The target was the TfoX N-terminal domain-containing protein of Haemophilus sputorum, or possibly one domain of it.

Target sequence: MKSVNELKAPLSAIFTPLIGEFRIKTYFSYYGIFKDKIMLALYKDEQLYLRIAKTDLEEIKLLPNTLLLEDPNVGLATKSFYKIPSEFWESTNFAQWVKNIIHQIQSEQEAIL

The starting 70-residue minibinder: QSMTVREFLERMLRELPPNDPEMRGAVERMLARVKDGVPLTDKTTEVVVNEIAAESDDSSAFKGLFLKNN

The site spanned the target's C-terminal helix and tail (around E108 to L113), a strand-and-loop surface carrying R23, K25, Y27, F28, F34 and K37, and a patch formed by R51 and the loop from L76 to S80. The binder's third helix lay across it, flanked by a loop and the fourth helix.

All structures and binding changes here were computed by a structure prediction model, not measured. Each variant was compared with the best design up to that point, called the parent sequence.

## Variant 1: L65F

Binder L65, in the fourth helix, had no steady contact with the target. With phenylalanine there, predicted binding stayed about level, and the parent sequence was kept. The ring found no partner either, which probably explains the indifference.

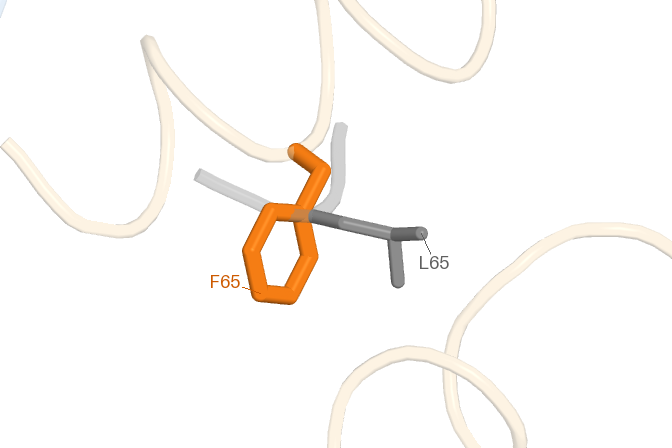
L65F, with no target residue near enough to draw; close-ups show old side chains in gray, new ones in orange and target residues in blue. Only one of the repeated predictions is pictured each time, with dashes for its possible hydrogen bonds; the discussion ignores those that don't recur across predictions.

## Variant 2: K43R

In the binder's third helix, K43 rested against target E108. Arginine was predicted to improve binding and was carried forward. It formed a salt bridge with E108, although it also came near the positive target R51. Its broad guanidinium group plausibly paired with the carboxylate well enough to outweigh that repulsion.

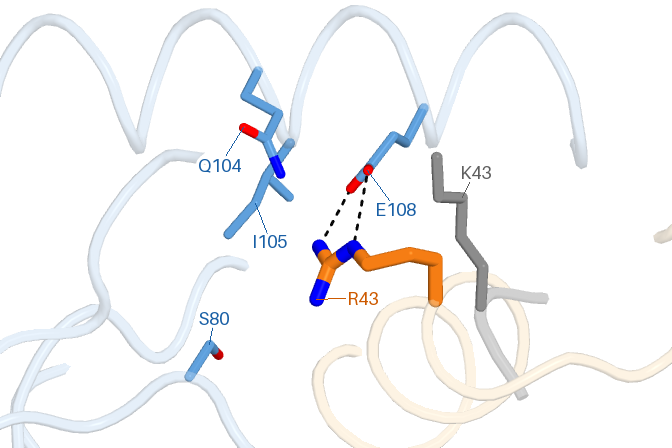
K43R with target S80, Q104, I105 and E108.

## Variant 3: E51R

Binder E51, farther along that helix, lay against target K37 and L113 and hydrogen-bonded to Q109. The charge reversal came out ahead in the prediction and joined the parent sequence. Arginine kept the same partners, while binder E55 lost its salt bridge to target K37, so the contacts did not explain the gain.

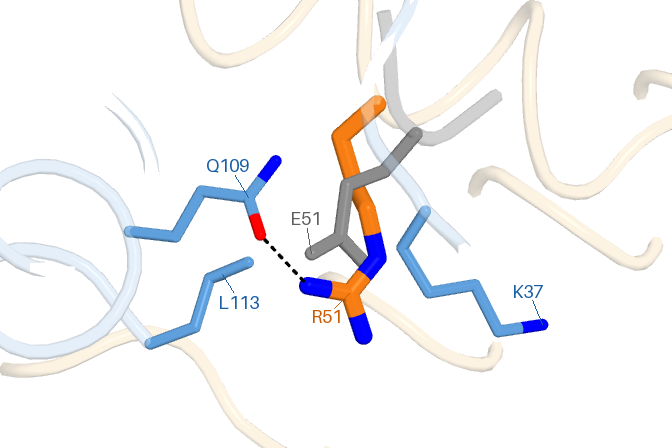
E51R beside target K37, Q109 and L113.

## Variant 4: R43D/V47N/N50F

These changes all fell in the third helix. Binder R43 had bonded to target E108 and S80, V47 had nestled against E108, Q109 and I112, and N50 had touched M39. The modelled interface deteriorated sharply, and the variant was dropped. No reliable placement of the binder emerged. An acid facing target E108, a polar group replacing valine and a bulky ring at position 50 were all possible culprits.

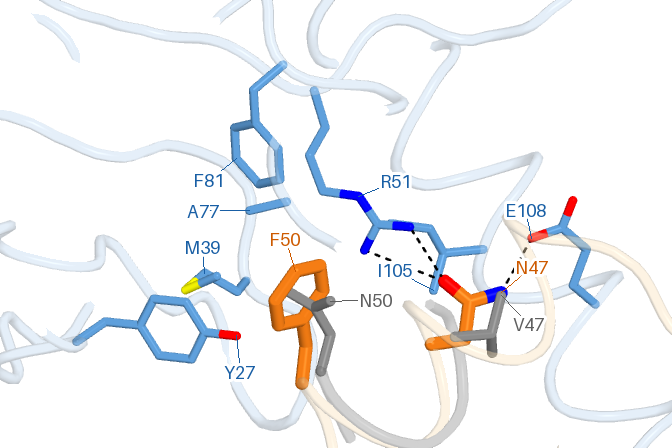
N50F and V47N among target Y27, M39, R51, A77, I105 and E108.

## Variant 5: E46Q

Binder E46 formed a salt bridge with target R51, hydrogen-bonded to the side chain and backbone of S80, and lay against A77 and K79. Glutamine was expected to hurt binding and was not kept. It only grazed target R51, K79 and S80. Since the two side chains are nearly the same size, the negative charge probably held this network together.

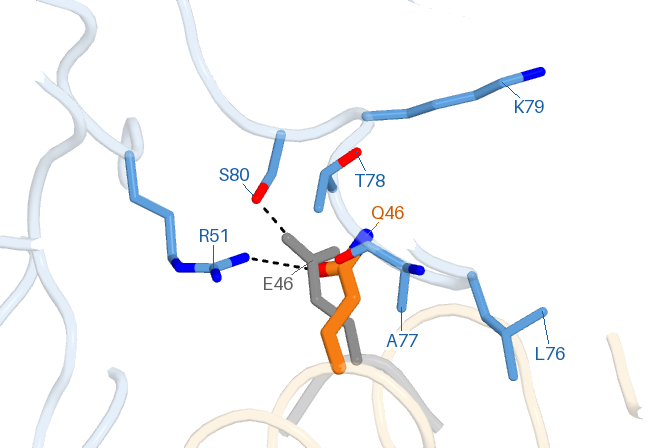
E46Q with target R51 and the loop from L76 to S80.

## Variant 6: R33I/V38F/E46S/V47T

Binder R33, in the second helix, brushed target L113, and loop residue V38 touched I112. E46 held target R51 and S80, while V47 sat against the C-terminal helix. The combination came out behind in the prediction and was discarded.

Binder I33 now packed against target L113, and F38 against A111 and I112. S46 bonded to the target's L76 backbone, and T47 to its R51 and E108. These contacts apparently did not make up for the lost salt bridge and valine packing, though no single change could be blamed.

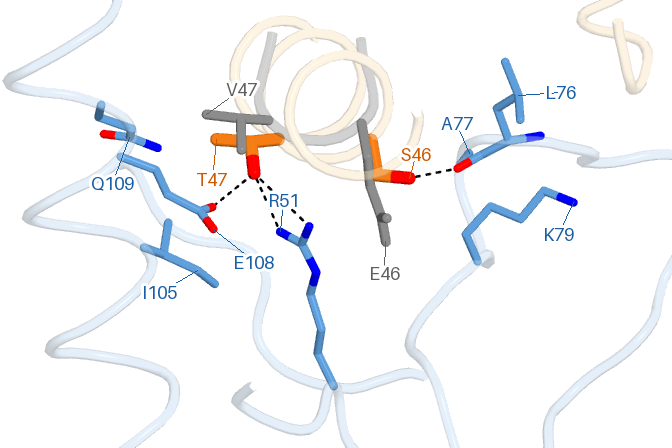
E46S and V47T near target R51, L76, A77, I105, E108 and Q109.

## Variant 7: K35N

From a binder loop, K35 hydrogen-bonded to the backbone of target E110 and L113, paired its own backbone with I112, and lay along A111 and I112. Asparagine was predicted to impair binding severely, so lysine stayed. N35 made no lasting contact, and binder V38 also lost target I112. Lysine's reach and positive charge likely suited the exposed carbonyls at the helix end, and the short amide could not stand in.

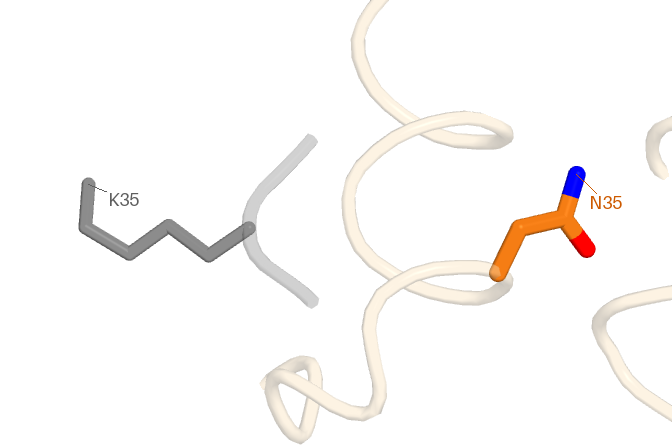
K35N, with the old binder laid onto the new pose and no target residue near enough to draw.

## Variant 8: N50G/R51F/F62L

Binder N50 touched target M39, and binder R51 contacted K37, Q109 and L113. In the fourth helix, F62 leaned on target Y27 and F28. The modelled interface improved, and all three changes were adopted.

Binder F51 packed against target K37 and L113, while G50 and L62 made only glancing contact. Binder V49 reached target Y27, and E55 regained its salt bridge with K37. Smaller side chains may have let the helix settle while the ring covered a nonpolar patch, but the contributions were not separated.

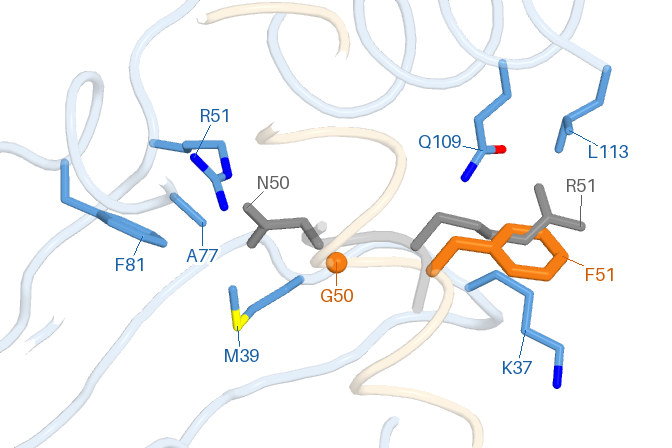
N50G and R51F with target K37, M39, R51, Q109 and L113.

## Variant 9: K63E

Binder K63, in the fourth helix, lay against target F28. Glutamate made no real difference to predicted binding, leaving the parent sequence in place. It touched the same ring, suggesting a contact made by the carbon stem that both residues share.

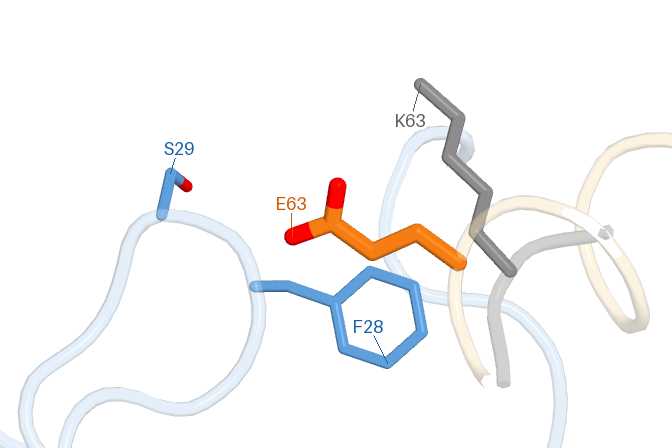
K63E next to target F28 and S29.

## Variant 10: T44R

Binder T44, early in the third helix, touched target I112. Arginine was expected to help and was retained. It kept that contact and added a salt bridge to target E108. Binder R43 gave up its own bridge to E108 and moved toward target I52 and K54, easing away from target R51. This rearrangement may account for the gain.

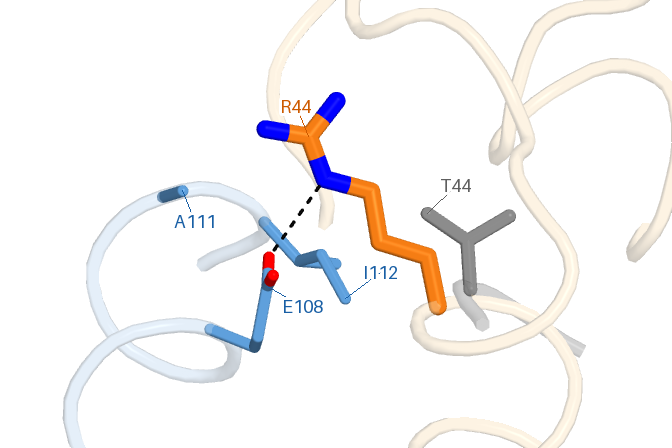
T44R with target E108, A111 and I112.

## Variant 11: L62I

Binder L62 made only faint contact with target F28. Its isomer came out behind in the prediction and was rejected. I62 had no steady partner, and binder V38 lost target I112. So faint a contact hardly explained the result; isoleucine's branching near the backbone may have disturbed the binder's own packing.

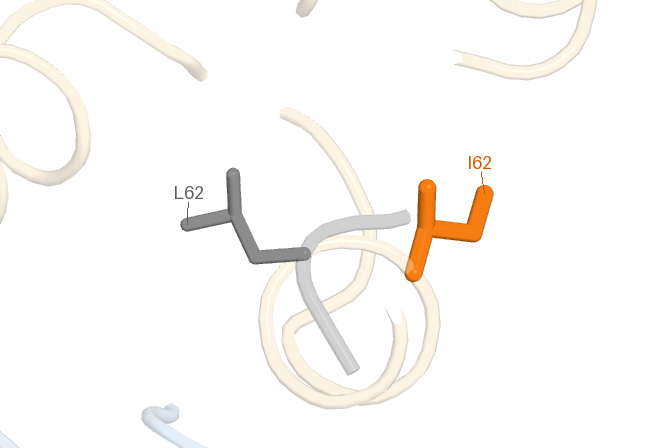
L62I, with the old binder overlaid on the new pose and no target residue close enough to show.

## Variant 12: K63E

This change was now made in the parent sequence carrying R44, where binder K63 still touched target F28. Predicted binding was essentially unchanged, and lysine remained. Glutamate again rested on the ring, so charge seemed to matter little here.

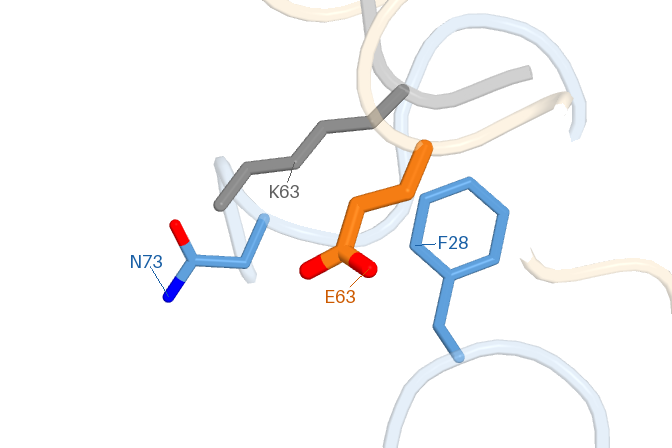
K63E near target F28 and N73.

## Variant 13: F51R

Binder F51 sat against target K37 and L113. Returning to arginine was predicted to impair binding greatly, and phenylalanine stayed. The model could no longer place the binder with confidence. Lost ring packing and a positive charge beside target K37 may have contributed. Yet arginine had served in an earlier parent sequence, so the penalty probably depended on the surrounding residues.

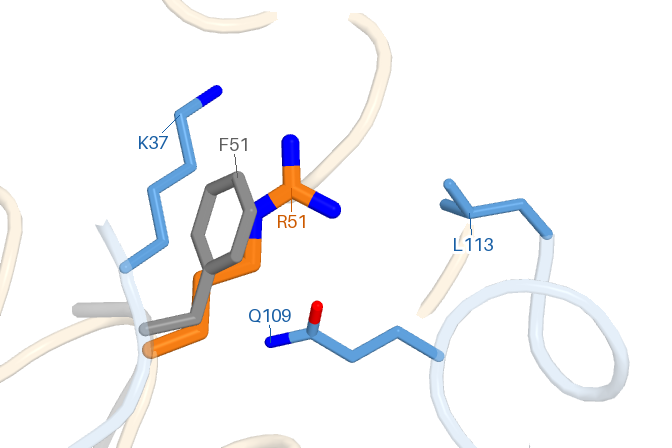
F51R with target K37, Q109 and L113.

## Variant 14: R44T/S59T/K63E/F66L

Binder R44 contacted target E108 and I112. Loop residue S59 touched target Y27 and bonded to the F28 backbone, while K63 and F66 both lay against F28. Together the changes came out ahead in the prediction and formed the new parent sequence.

Binder T59 bonded to the target's T26 backbone. E63 packed against target Y27 and F28 and took over the bond to the F28 backbone, and L66 kept touching that residue. T44 retained target I112, and binder R43 resumed its salt bridge with E108. As K63E alone had been neutral and R44 had earlier helped, the gain likely involved T59, L66 or the combination.

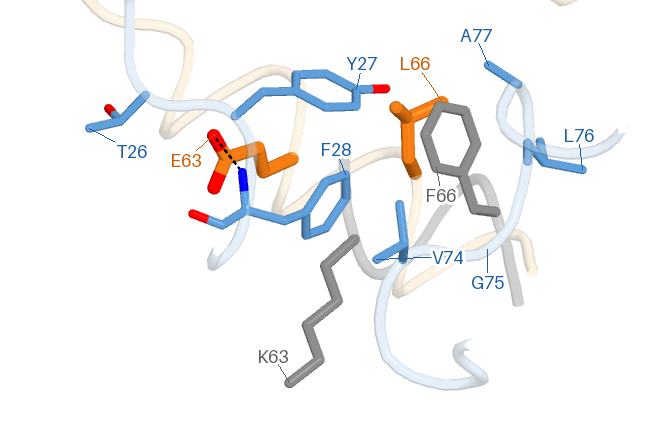
F66L and K63E with target T26, Y27, F28 and the loop from V74 to A77.

## Variant 15: P21T

Binder P21, in the second helix, had no regular partner on the target. Threonine left the modelled interface about as good as before and was not adopted. It made no steady contact either, consistent with a position outside the interface.

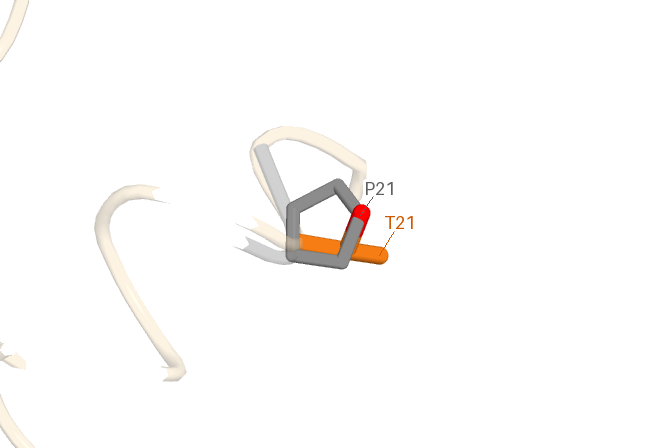
P21T, with no target residue within drawing range.

## Variant 16: K35H/E46D/G50Q/E63I

Binder K35 gripped the target's tail, and E46 bonded to target R51, K79 and S80. G50 skimmed target F34, K37 and M39, while E63 engaged Y27 and F28. This set was expected to hurt binding badly and was abandoned.

Binder H35 still held the tail but lost the bond to target E110. D46 kept only the salt bridge to target R51, presumably being too short for the loop. Q50 reached target M39, R51 and I105, and I63 merely touched F28. Lost hydrogen bonds or crowding at position 50 could each have contributed.

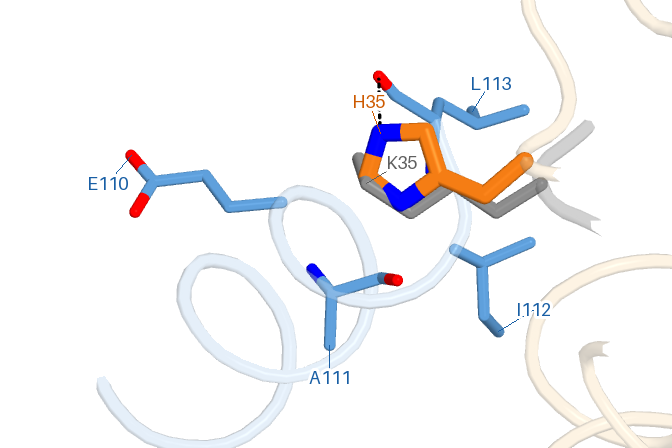
K35H with target E110, A111, I112 and L113.

## Variant 17: A54W

Near the end of the third helix, binder A54 fitted against target F34 and K37, and its backbone bonded to R23 and K25. With tryptophan the modelled interface deteriorated markedly, so alanine was kept. The ring touched target R23, F34, D36 and K37, but the backbone bond to R23 vanished, as did the bond from binder R43 to target S80. The bulk probably displaced a helix that needed to lie close.

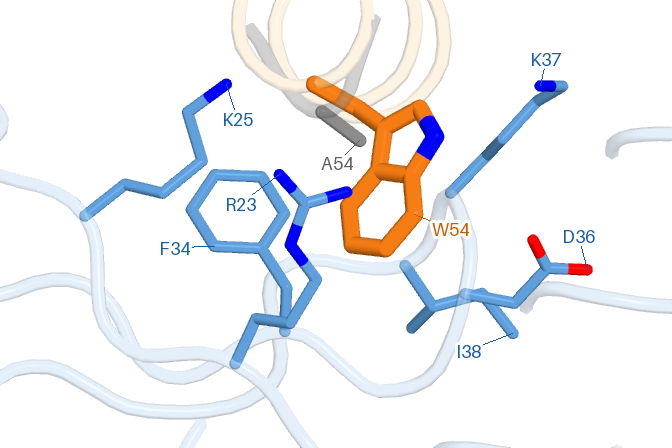
A54W among target R23, K25, F34, D36 and K37.

## Variant 18: V47I/F51R/I52L

Binder V47 packed against target E108, Q109 and I112, F51 touched K37, Q109 and L113, and I52 had no steady contact. The variant drew about level in the prediction, and the parent sequence stood.

Binder I47 additionally reached target I105, while L52 stayed out of contact. Binder R51 touched target L113 and bonded to Q109, despite sitting by the like-charged K37. Since F51R alone had been so costly, the accompanying changes apparently compensated, perhaps through the fuller packing of I47.

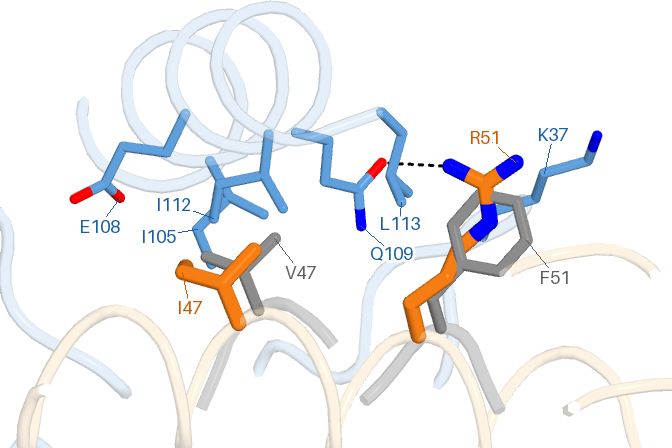
V47I and F51R with target K37, I105, E108, Q109, I112 and L113.

## The best design and what the target wants

Variant 14 was the best overall, with a confidently modelled interface and predicted binding far better than at the start. Its net changes were K43R/N50G/E51F/S59T/F62L/K63E/F66L.

Final sequence: QSMTVREFLERMLRELPPNDPEMRGAVERMLARVKDGVPLTDRTTEVVVGFIAAESDDTSALEGLLLKNN

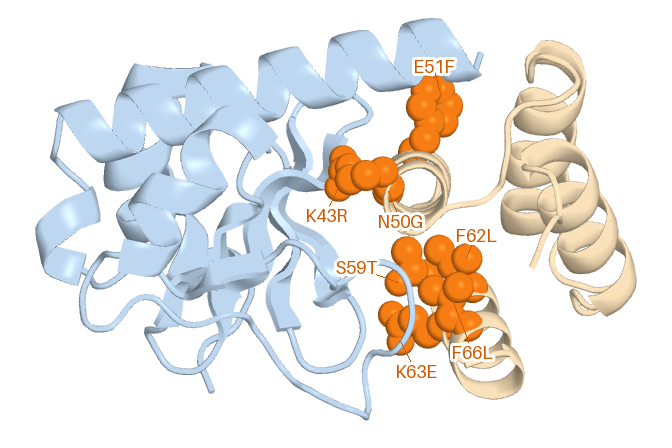
The final complex, with the target in pale blue, the binder in pale orange and side chains that differ from the start as orange spheres.

The predictions favored charged anchors in the binder: lysine at 35 for the backbone of the target's tail, glutamate at 46 for target R51 and the S80 loop, and arginine at 43 for target E108. Arginine at 44 offered another route to E108, though the best design did without it.

Between these anchors they favored close packing. Binder position 47 suited valine, or possibly isoleucine, against the target's C-terminal helix, and 51 suited phenylalanine against target K37 and L113. Alanine at 54 left room for backbone bonds to target R23 and K25. Glycine at 50, and T59, E63 and L66 along target T26 to F28, were favored only as parts of combinations. Binder positions 21 and 65 tolerated the changes tried.

The predictions argued against asparagine at binder position 35, removing the charge at 46, tryptophan at 54 and isoleucine at 62. Arginine at 51 was risky, depending on its neighbors. Polar residues at 47, aspartate at 43 or 46 and larger residues at 50 appeared only in combinations that fell behind, making them suspects to avoid.